The target is MaoC domain protein dehydratase from Parcubacteria group.

Target sequence: MVAEKTFDEIREGDTAKFEVTVDETLVKKFAELSGDSNPLHMDAEFAKGTPLGERVAHGMLGGALFSQLMGMHLPGMHSLYLSQSLFFRKPVRIGTTVIVSGTVVQKIGSVKTLKLLTVILDPDTGEVLTDGEAMVKVLL

Starting nanobody sequence: QVQLQESGGGLVQPGGSLRLSCAASGTKKQQATFGWYRQAPGKERELVASIIKSLYMHYAESVEGRFTISRDNVKNTLYLQMNSLKPEDTAMYYCRDPKSSSWGQGTQVTVSS

Predicted structure:
């Protein structure tokens, strides 16, 4: 279900979130879409020999998850994604269930634009795996 | 490195409330992100609640709606308000910067009739 809030209905502090398990299927689909089939993501034996010790998800898959947050949840239907910064703090290991969230930091009324804090959180450890800032225009 | 010290635990009856406090020592604005964790006897330590960059609050499903994480910027004190306490909330409670490698002594919460 796609959220349908207008700019005026959205307030600073508003938060949306969803849970996702970053499993093998999701990583494979992202590799196919992006063309990034690096063995760090795709080959368990290769990854075993790295300092990470196992496969990890693409950092940019986190960016795709933020796209889902903006386009489906907050602001949702009436959003135009303008920019996104990304900081890959810790790798996301395949099989990890994470919380993806966005929180409105600022409303810029003159241009109907929101600034959001976007976070991918490991709920078991409390660690931030990926964070950044989104700028999104609300068309209505 | 910021050291966080827990306080405010105690013995309460089911349905009661407690407010845990977490004092920062040794600095500074690092308390923008922190978490409350707990460990019951015989169980692994688990995240209870976290606040990220003083803005995004996350709660474990078992405590959502009952616990509130917060910060008093004037006192530089971090809190966990615990309402509608249940026996299964009995645990040693810790506050911590998630990036820290060390744990404090914690504060004991016991919920018993």
């Amino acid at each position: 279900m796609v959220a349908e809030k207008t700019f005026d209905e959205i307030r600073e502090g508003d938060t949306a979130k969803f849970e996702v398990t970053v499993d093998e299927t999701l990583v494979k689909k992202f590799a196919e879409l992006s063309g990034d089939s690096n063995p760090l993501h795709m080959d368990a034996e290769f990854a075993k020999g790295t300092p990470l010790g196992e496969r990890v998800a693409h950092g940019m898959l986190g960016g795709a998850l933020f796209s889902q947050l903006m386009g489906m949840h907050l602001p949702g239907m009436h959003s135009l994604y303008l920019s996104q910064s990304l900081f890959f703090r810790k790798p996301v290991r395949i099989g990890t269930t994470v919380i993806v969230s966005g929180t409105v930091v600022q409303k810029i009324g003159s241009v109907k634009t929101l600034k959001l804090l976007t976070v991918i959180l490991d709920p078991d450890t409390g660690e931030v795996l990926t964070d950044g800032e989104a700028m999104v225009k609300v068309l209505l | 490195q910021v050291q966080l010290q827990e306080s405010g635990g105690g013995l309460v009856q089911p349905g009661g409330s407690l407010r845990l406090s977490c004092a920062a020592s040794g600095t500074k604005k690092q308390q923008a992100t922190f978490g409350w964790y707990r460990q019951a006897p015989g169980k692994e330590r688990e995240l209870v609640a976290s606040i990220i960059k003083s803005l995004y609050m996350h709660y474990a499903e078992s405590v959502e709606g009952r616990f509130t994480i917060s910060r008093d910027n004037v006192k530089n004190t971090l809190y966990l308000q615990m309402n509608s306490l249940k026996p299964e909330d009995t645990a040693m409670y810790y506050c911590r910067d998630p990036k820290s490698s060390s744990w404090g002594q914690g504060t004991q919460v016991t919920v018993s009739s």

Structures and interface rankings alike are computed predictions, and no experiment stands behind any of them.

## Design 1: P98V

The first mutation replaced P98, in CDR3, with valine (numbering runs sequentially along each chain). Predicted affinity was far lower, so the starting design stayed the baseline. In that baseline, the binder's P98 sat against G126 and E127 of the target. For V98 the model gave no placement that could be trusted, so its new contacts are unknown. Both side chains are hydrophobic and similar in size. Valine lacks proline's rigid ring, which may have mattered, but the contacts do not settle it.

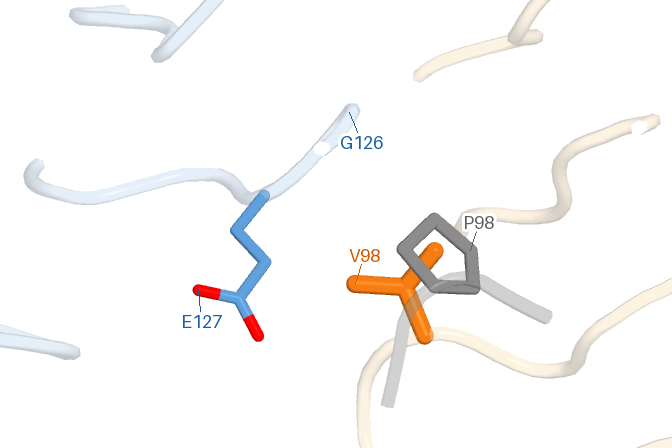
Close-up of P98V with target residues G126 and E127; the old side chain is gray, the new one orange and the target blue. These views use one predicted model apiece and draw its polar contacts as dashes; only those that persist from model to model count as bonds in the text.

## Design 2: H58D

H58, near the end of CDR2, became aspartate. The mutation was predicted to diminish binding severely, and it was not kept. The binder's H58 had rested on L121, a hydrophobic residue in one of the target's strands. No reliable position emerged for D58. A likely reason is that aspartate brings a negative charge to a spot whose one listed neighbor is a leucine, which offers that charge nothing to pair with.

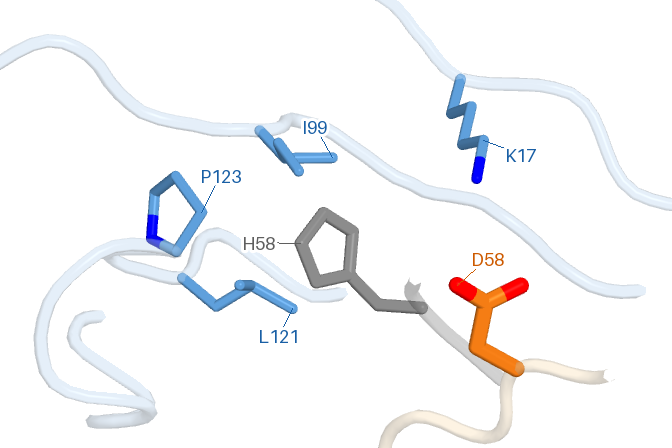
Close-up of H58D with target residues K17, I99, L121 and P123.

## Design 3: L55V

In this design L55, also in CDR2, was shortened to valine. Predicted affinity was higher, and L55V was carried forward into a new baseline. The contacts themselves did not change: leucine had packed against T103, V105 and L117 of the target, and valine met the same three residues. The gain therefore cannot be read from the contact list. Valine is smaller but still hydrophobic, so it may simply fit this patch with less crowding.

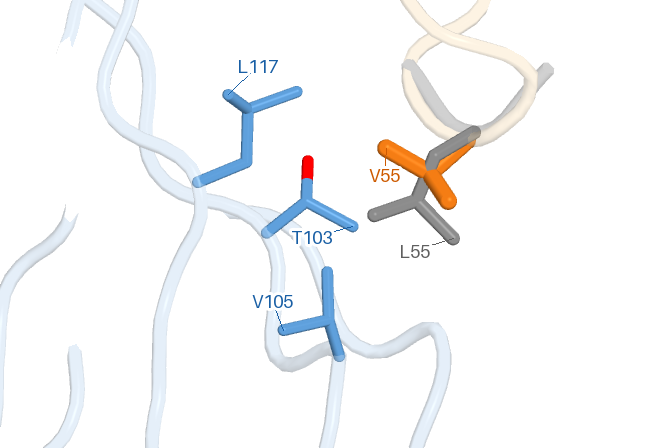
Close-up of L55V with target residues T103, V105 and L117.

## Design 4: H58R

Position 58 was changed again, this time from histidine to arginine on the L55V baseline. Predicted affinity fell by a large margin, and the baseline kept H58. Histidine's contact there was still with the target's L121, and the model could not say with confidence where R58 would go. Arginine is long and positively charged. As an inference, burying that charge beside a leucine would be costly, just as a negative charge would be.

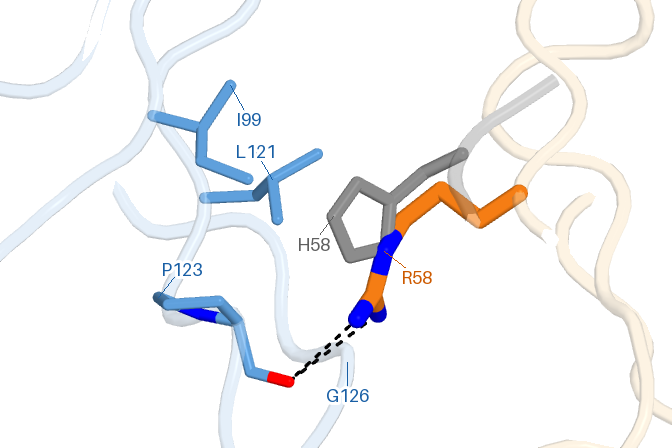
Close-up of H58R with target residues I99, L121, P123 and G126.

## Design 5: I52Q + Y56Q + H58M

Three CDR2 mutations were made together: I52 and Y56 became glutamine, and H58 became methionine. The set was predicted to diminish binding strongly, and none of it was kept. In the baseline, I52 lay on the target's V119, L121 and V128, Y56 touched T15 and S101, and H58 touched L121. None of the three replacements received a dependable placement. Polar glutamine seems a poor match for the hydrophobic trio facing position 52, but the design cannot show which mutation did the harm.

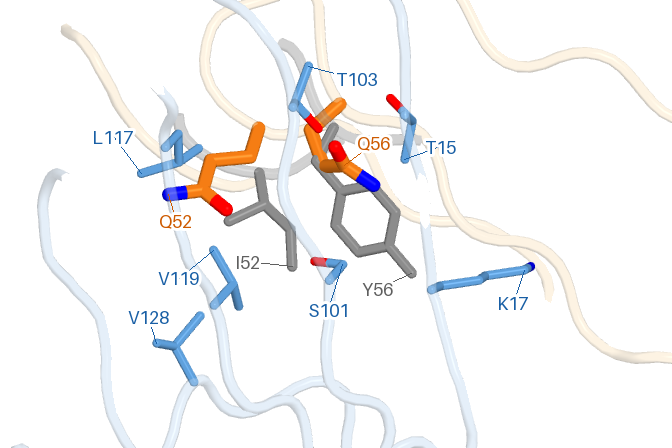
Close-up of Y56Q and I52Q, laid onto the earlier design's pose, with target residues T15, K17, S101, T103, L117, V119 and V128.

## Design 6: I52S

Here I52 alone was replaced, with serine. Predicted affinity was again far lower, and I52 stayed in the baseline. Isoleucine had covered V119, L121 and V128 on the target's strands, while the position of S52 remained unresolved. Because this was a single mutation, the predicted loss belongs to position 52 itself. Serine is both small and polar, so it probably could not replace the hydrophobic cover that isoleucine gave.

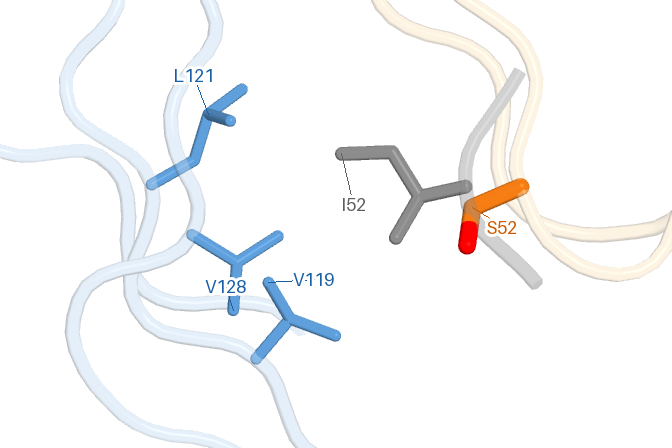
Close-up of I52S, laid onto the earlier design's pose, with target residues V119, L121 and V128.

## Design 7: S50T + I52F + H58Y

This design changed three CDR2 positions at once: S50 to threonine, I52 to phenylalanine and H58 to tyrosine. Together they were predicted to boost binding, and all three joined L55V in the baseline.

S50 had made no steady contact with the target; T50 packed against L121. F52 kept V119 and V128, gave up L121, and added L117 and D131. Y58 kept L121 and reached I99 and P123 as well. The binder's unchanged Y56 shifted too, leaving T15 for V119 and L121. Larger aromatic side chains probably covered more of this hydrophobic surface, though the gain belongs to the set and not to any one member.

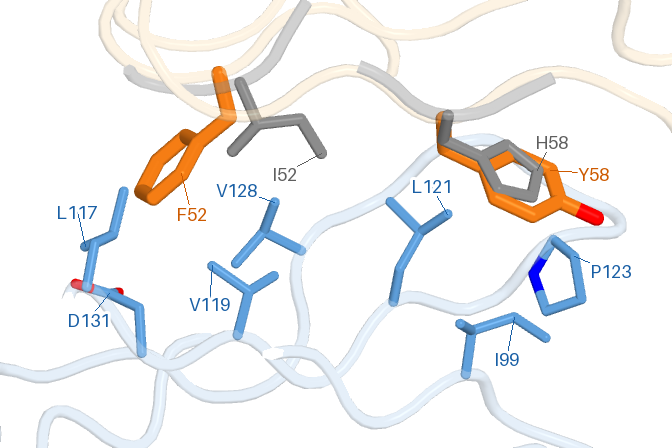
Close-up of I52F and H58Y with target residues I99, L117, V119, L121, P123, V128 and D131.

## Design 8: Y58I

The new Y58 was replaced by isoleucine. Predicted affinity dropped greatly, and the baseline retained tyrosine. Y58 had packed on the target's I99, L121 and P123; I58 could not be placed with any certainty. Isoleucine is hydrophobic, so greasiness alone did not appear to satisfy this site. It lacks tyrosine's aromatic ring and hydroxyl, and one or both may be needed.

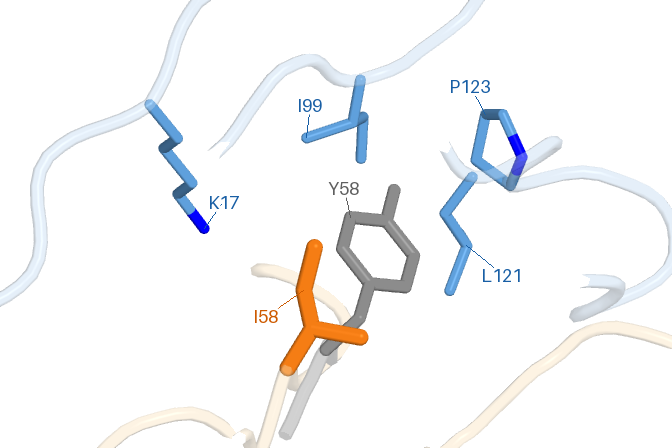
Close-up of Y58I with target residues K17, I99, L121 and P123.

## Design 9: T50S + F52L + Y58F

Three CDR2 residues were trimmed together: T50 to serine, F52 to leucine and Y58 to phenylalanine. The combination was predicted to weaken binding by a wide margin, and the baseline was unchanged. Before, T50 met L121, F52 met L117, V119, V128 and D131, and Y58 met I99, L121 and P123. Afterward, all three positions were left without a believable pose. Each mutation removed some bulk or a polar group, which may have loosened the fit, but their separate effects cannot be told apart.

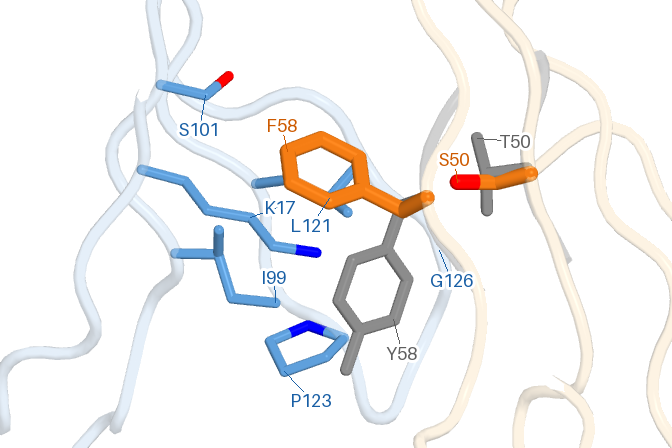
Close-up of Y58F and T50S with target residues K17, I99, S101, L121, P123 and G126.

## Design 10: F52Y + Y58F + P98S

This time F52 became tyrosine, Y58 became phenylalanine and, in CDR3, P98 became serine. Predicted affinity was much lower, and nothing was carried forward. Y52 kept V119, V128 and D131 and formed a hydrogen bond to D131, but no longer packed on L117. F58 held all three of tyrosine's contacts: I99, L121 and P123. S98 lost both G126 and E127, with only a marginal touch on K90. Serine's small size may explain that loss, but the overall drop cannot be pinned on one mutation.

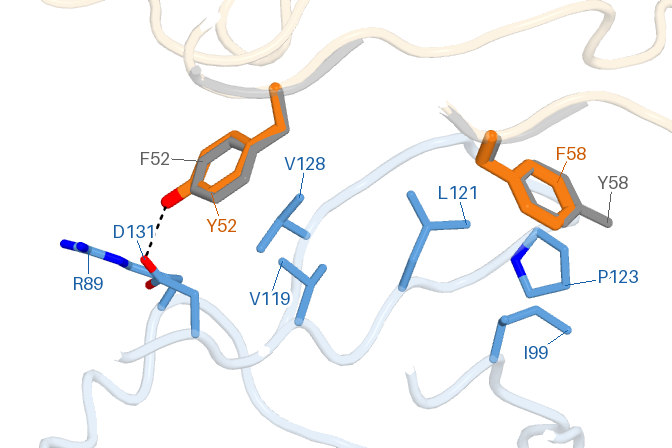
Close-up of F52Y and Y58F with target residues R89, I99, V119, L121, P123, V128 and D131.

## Design 11: F52W

F52 was enlarged to tryptophan, with no other change. The mutation was predicted to diminish binding, though less drastically than many others, and F52 was kept. W52 still packed on the target's L117, V128 and D131 but lost V119. Nearby, the binder's K53 also lost its salt bridge with D131. Tryptophan is aromatic like phenylalanine but bulkier, so the likeliest reason is that it was too large for the space.

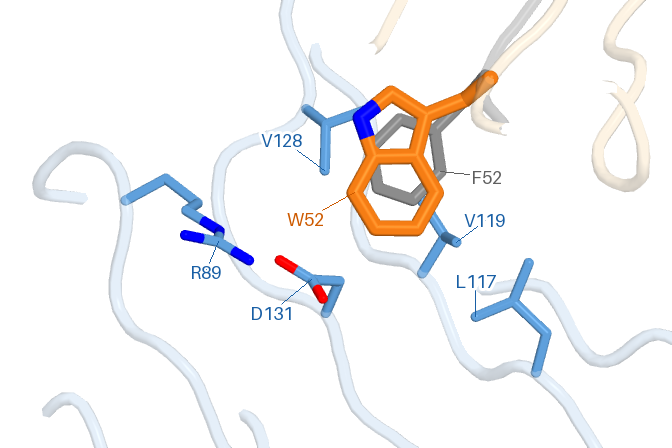
Close-up of F52W with target residues R89, L117, V119, V128 and D131.

## Design 12: T50A + F52M + Y56F

T50 was changed to alanine, F52 to methionine and Y56 to phenylalanine, all within CDR2. Predicted affinity was far lower, leaving the baseline as it was. T50 had packed on L121, F52 on L117, V119, V128 and D131, and Y56 on S101, V119 and L121. The model was unsure of all three replacements. Methionine gives up the aromatic ring at position 52, a plausible weakness, yet the other two mutations could have contributed just as much.

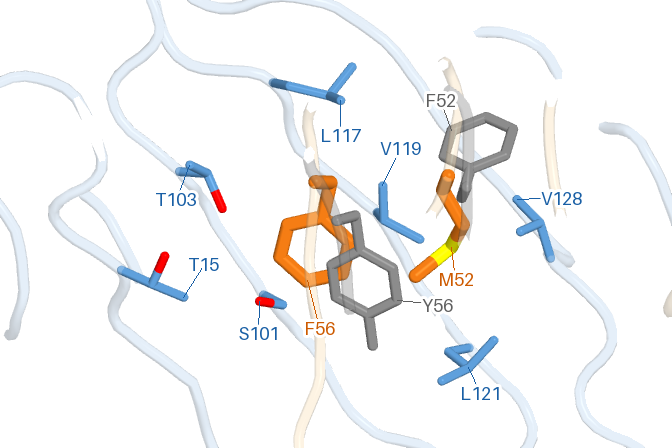
Close-up of Y56F and F52M with target residues T15, S101, T103, L117, V119, L121 and V128.

## Design 13: T33P + F52Y + Y56G

One CDR1 mutation, T33 to proline, was joined by two in CDR2, F52 to tyrosine and Y56 to glycine. The trio was predicted to diminish binding, and the baseline stood.

P33 packed on V128, where T33 had made only fleeting contact with G126 and V128. Y52 gained a hydrogen bond to D131 but lost L117. G56 gave up S101, V119 and L121, keeping only a hydrogen bond from its own backbone to T103. Around them, the binder's M57 gained a backbone hydrogen bond to S101 and packed on S101 and L117, while L47 lost G126 and Y58 lost P123. Glycine has no side chain to cover the surface Y56 had covered, which may have outweighed the gains; the mutations were not tested apart.

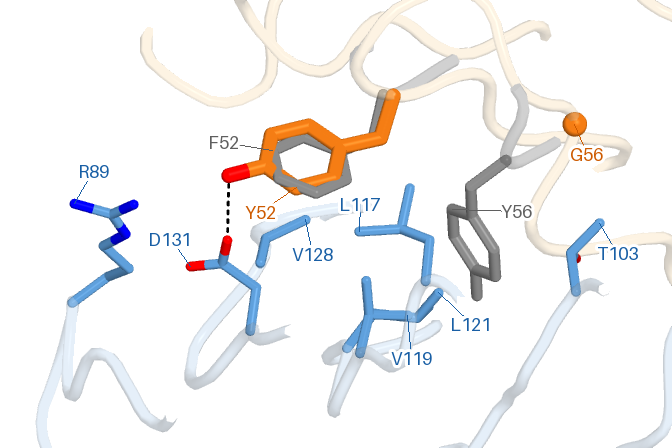
Close-up of F52Y and Y56G with target residues R89, T103, L117, V119, L121, V128 and D131.

## Design 14: K53F

K53, in CDR2, was replaced by phenylalanine. Predicted affinity was much lower, and lysine stayed in the baseline. K53 had formed a salt bridge with the target's D131, although it also sat near the like-charged R89. F53 had no pose worth trusting. Phenylalanine is uncharged and cannot form a salt bridge with D131, which probably accounts for at least part of the loss.

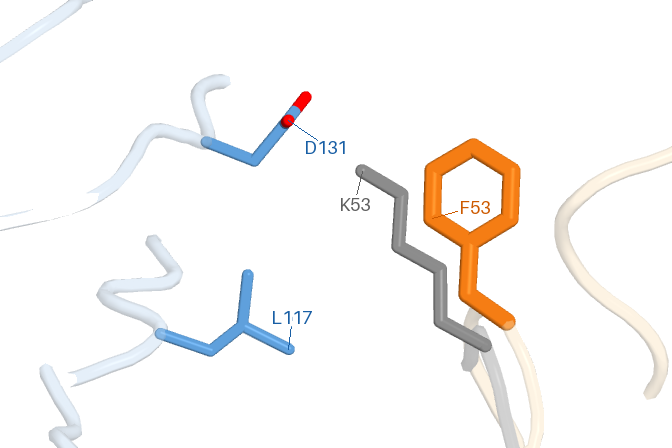
Close-up of K53F with target residues L117 and D131.

## Design 15: Y58S + P98N + K99E

This design paired a CDR2 mutation, Y58 to serine, with two in CDR3, P98 to asparagine and K99 to glutamate. Together they were predicted to diminish binding greatly, and none was kept. S58 made only slight contact with I99 and L121 and lost P123. N98 traded its packing on G126 and E127 for a side-chain hydrogen bond to the backbone of G126. K99's weak contact with E127 became an equally weak one between E99 and R89. The binder's R96 gained a salt bridge with E127, but this did not rescue the design. Serine is probably too small to fill tyrosine's place, though the blame remains shared.

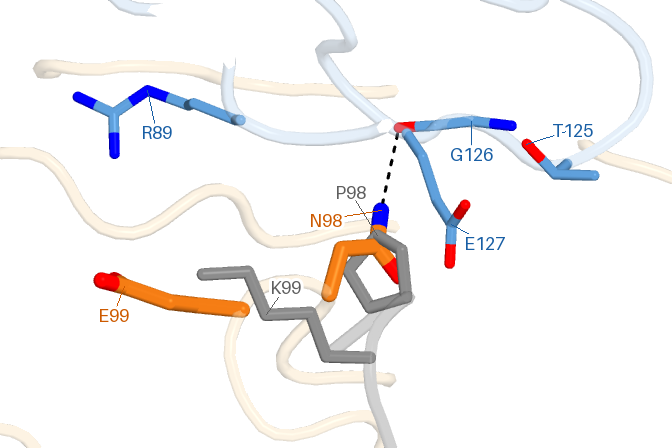
Close-up of P98N and K99E with target residues R89, T125, G126 and E127.

## Design 16: Y58N

Y58 was changed on its own to asparagine. A large fall in predicted affinity followed, and the baseline kept its tyrosine. N58 still packed on L121 but lost I99 and P123. With no other mutation present, the effect can be assigned to this position. Asparagine is smaller, polar and not aromatic, so it likely covered too little of the hydrophobic patch.

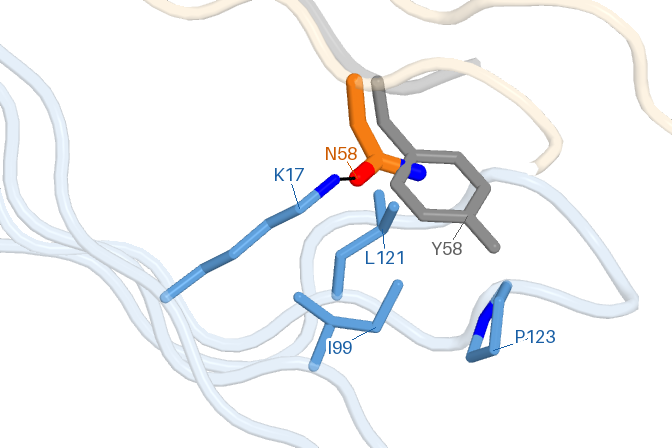
Close-up of Y58N with target residues K17, I99, L121 and P123.

## Design 17: P98Q

P98 in CDR3 was replaced by glutamine. Predicted affinity was higher, and P98Q entered the baseline. P98 had packed on G126 and E127. Q98 kept E127, added K90, and used its side chain to hydrogen-bond to the backbone of V128.

Neighboring contacts moved as well. T33 now packed on V128, and the side chain of T50 hydrogen-bonded to the backbone of G126. Against that, R96 came close to the like-charged K90, and K53 lost its salt bridge with D131. Glutamine's length and polarity probably let it pack and hydrogen-bond at once, which could outweigh those costs.

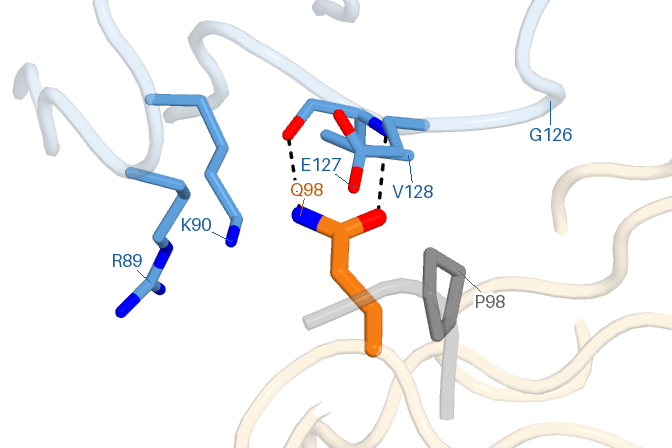
Close-up of P98Q, with the old binder laid onto the new pose, and target residues R89, K90, G126, E127 and V128.

## Overall best design

The best design was this last baseline, which carries S50T, I52F, L55V, H58Y and P98Q. Its predicted affinity was far higher than that of the starting nanobody, and its modelled interface was confident.

Final nanobody sequence: QVQLQESGGGLVQPGGSLRLSCAASGTKKQQATFGWYRQAPGKERELVATIFKSVYMYYAESVEGRFTISRDNVKNTLYLQMNSLKPEDTAMYYCRDQKSSSWGQGTQVTVSS

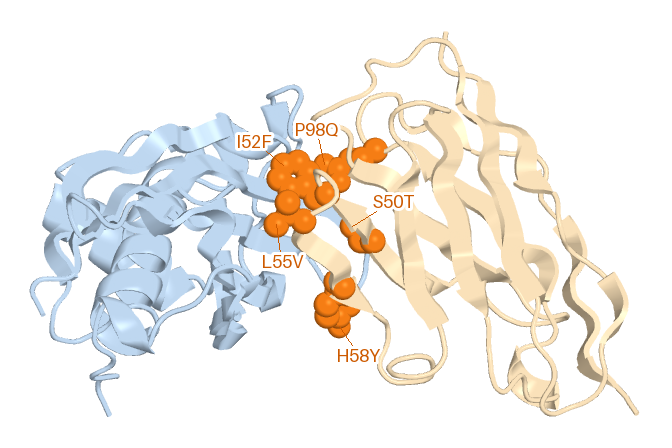
The whole final complex, with the target in pale blue, the binder in pale orange, and the side chains that differ from the start shown as orange spheres.

## What this target wants from a binder

The predictions favor a CDR2 that lays hydrophobic, mostly aromatic side chains across the target's strands. Position 58 carried much of this. Tyrosine there covered I99, L121 and P123, while isoleucine and asparagine, each tested alone, were predicted to be far worse. Aspartate and arginine also did badly in place of the earlier histidine, so charge is best avoided. Phenylalanine kept the contacts in one design but was never tested alone.

Position 52 favored phenylalanine, facing L117, V119 and V128. Serine was far too small and polar in place of the original isoleucine, and tryptophan appeared too large. Tyrosine, leucine and methionine appeared only in losing combinations, so their own effects remain open. At position 55, valine was preferred to leucine against T103, V105 and L117.

Y56 and T50 look worth keeping for their contacts with L121, but their replacements were always tested in groups. K53 should probably stay, since phenylalanine was much worse, although its salt bridge with D131 was absent from the best design and so does not seem essential.

In CDR3, position 98 favored a side chain long enough to pack on K90 and E127 and polar enough to hydrogen-bond to the backbone of V128. Glutamine did both. Valine failed alone; serine and asparagine failed only alongside other mutations. Y37, L47 and R96 also contributed contacts, with T125, G126 and E127 respectively, but were never varied, so the predictions offer no better choice there.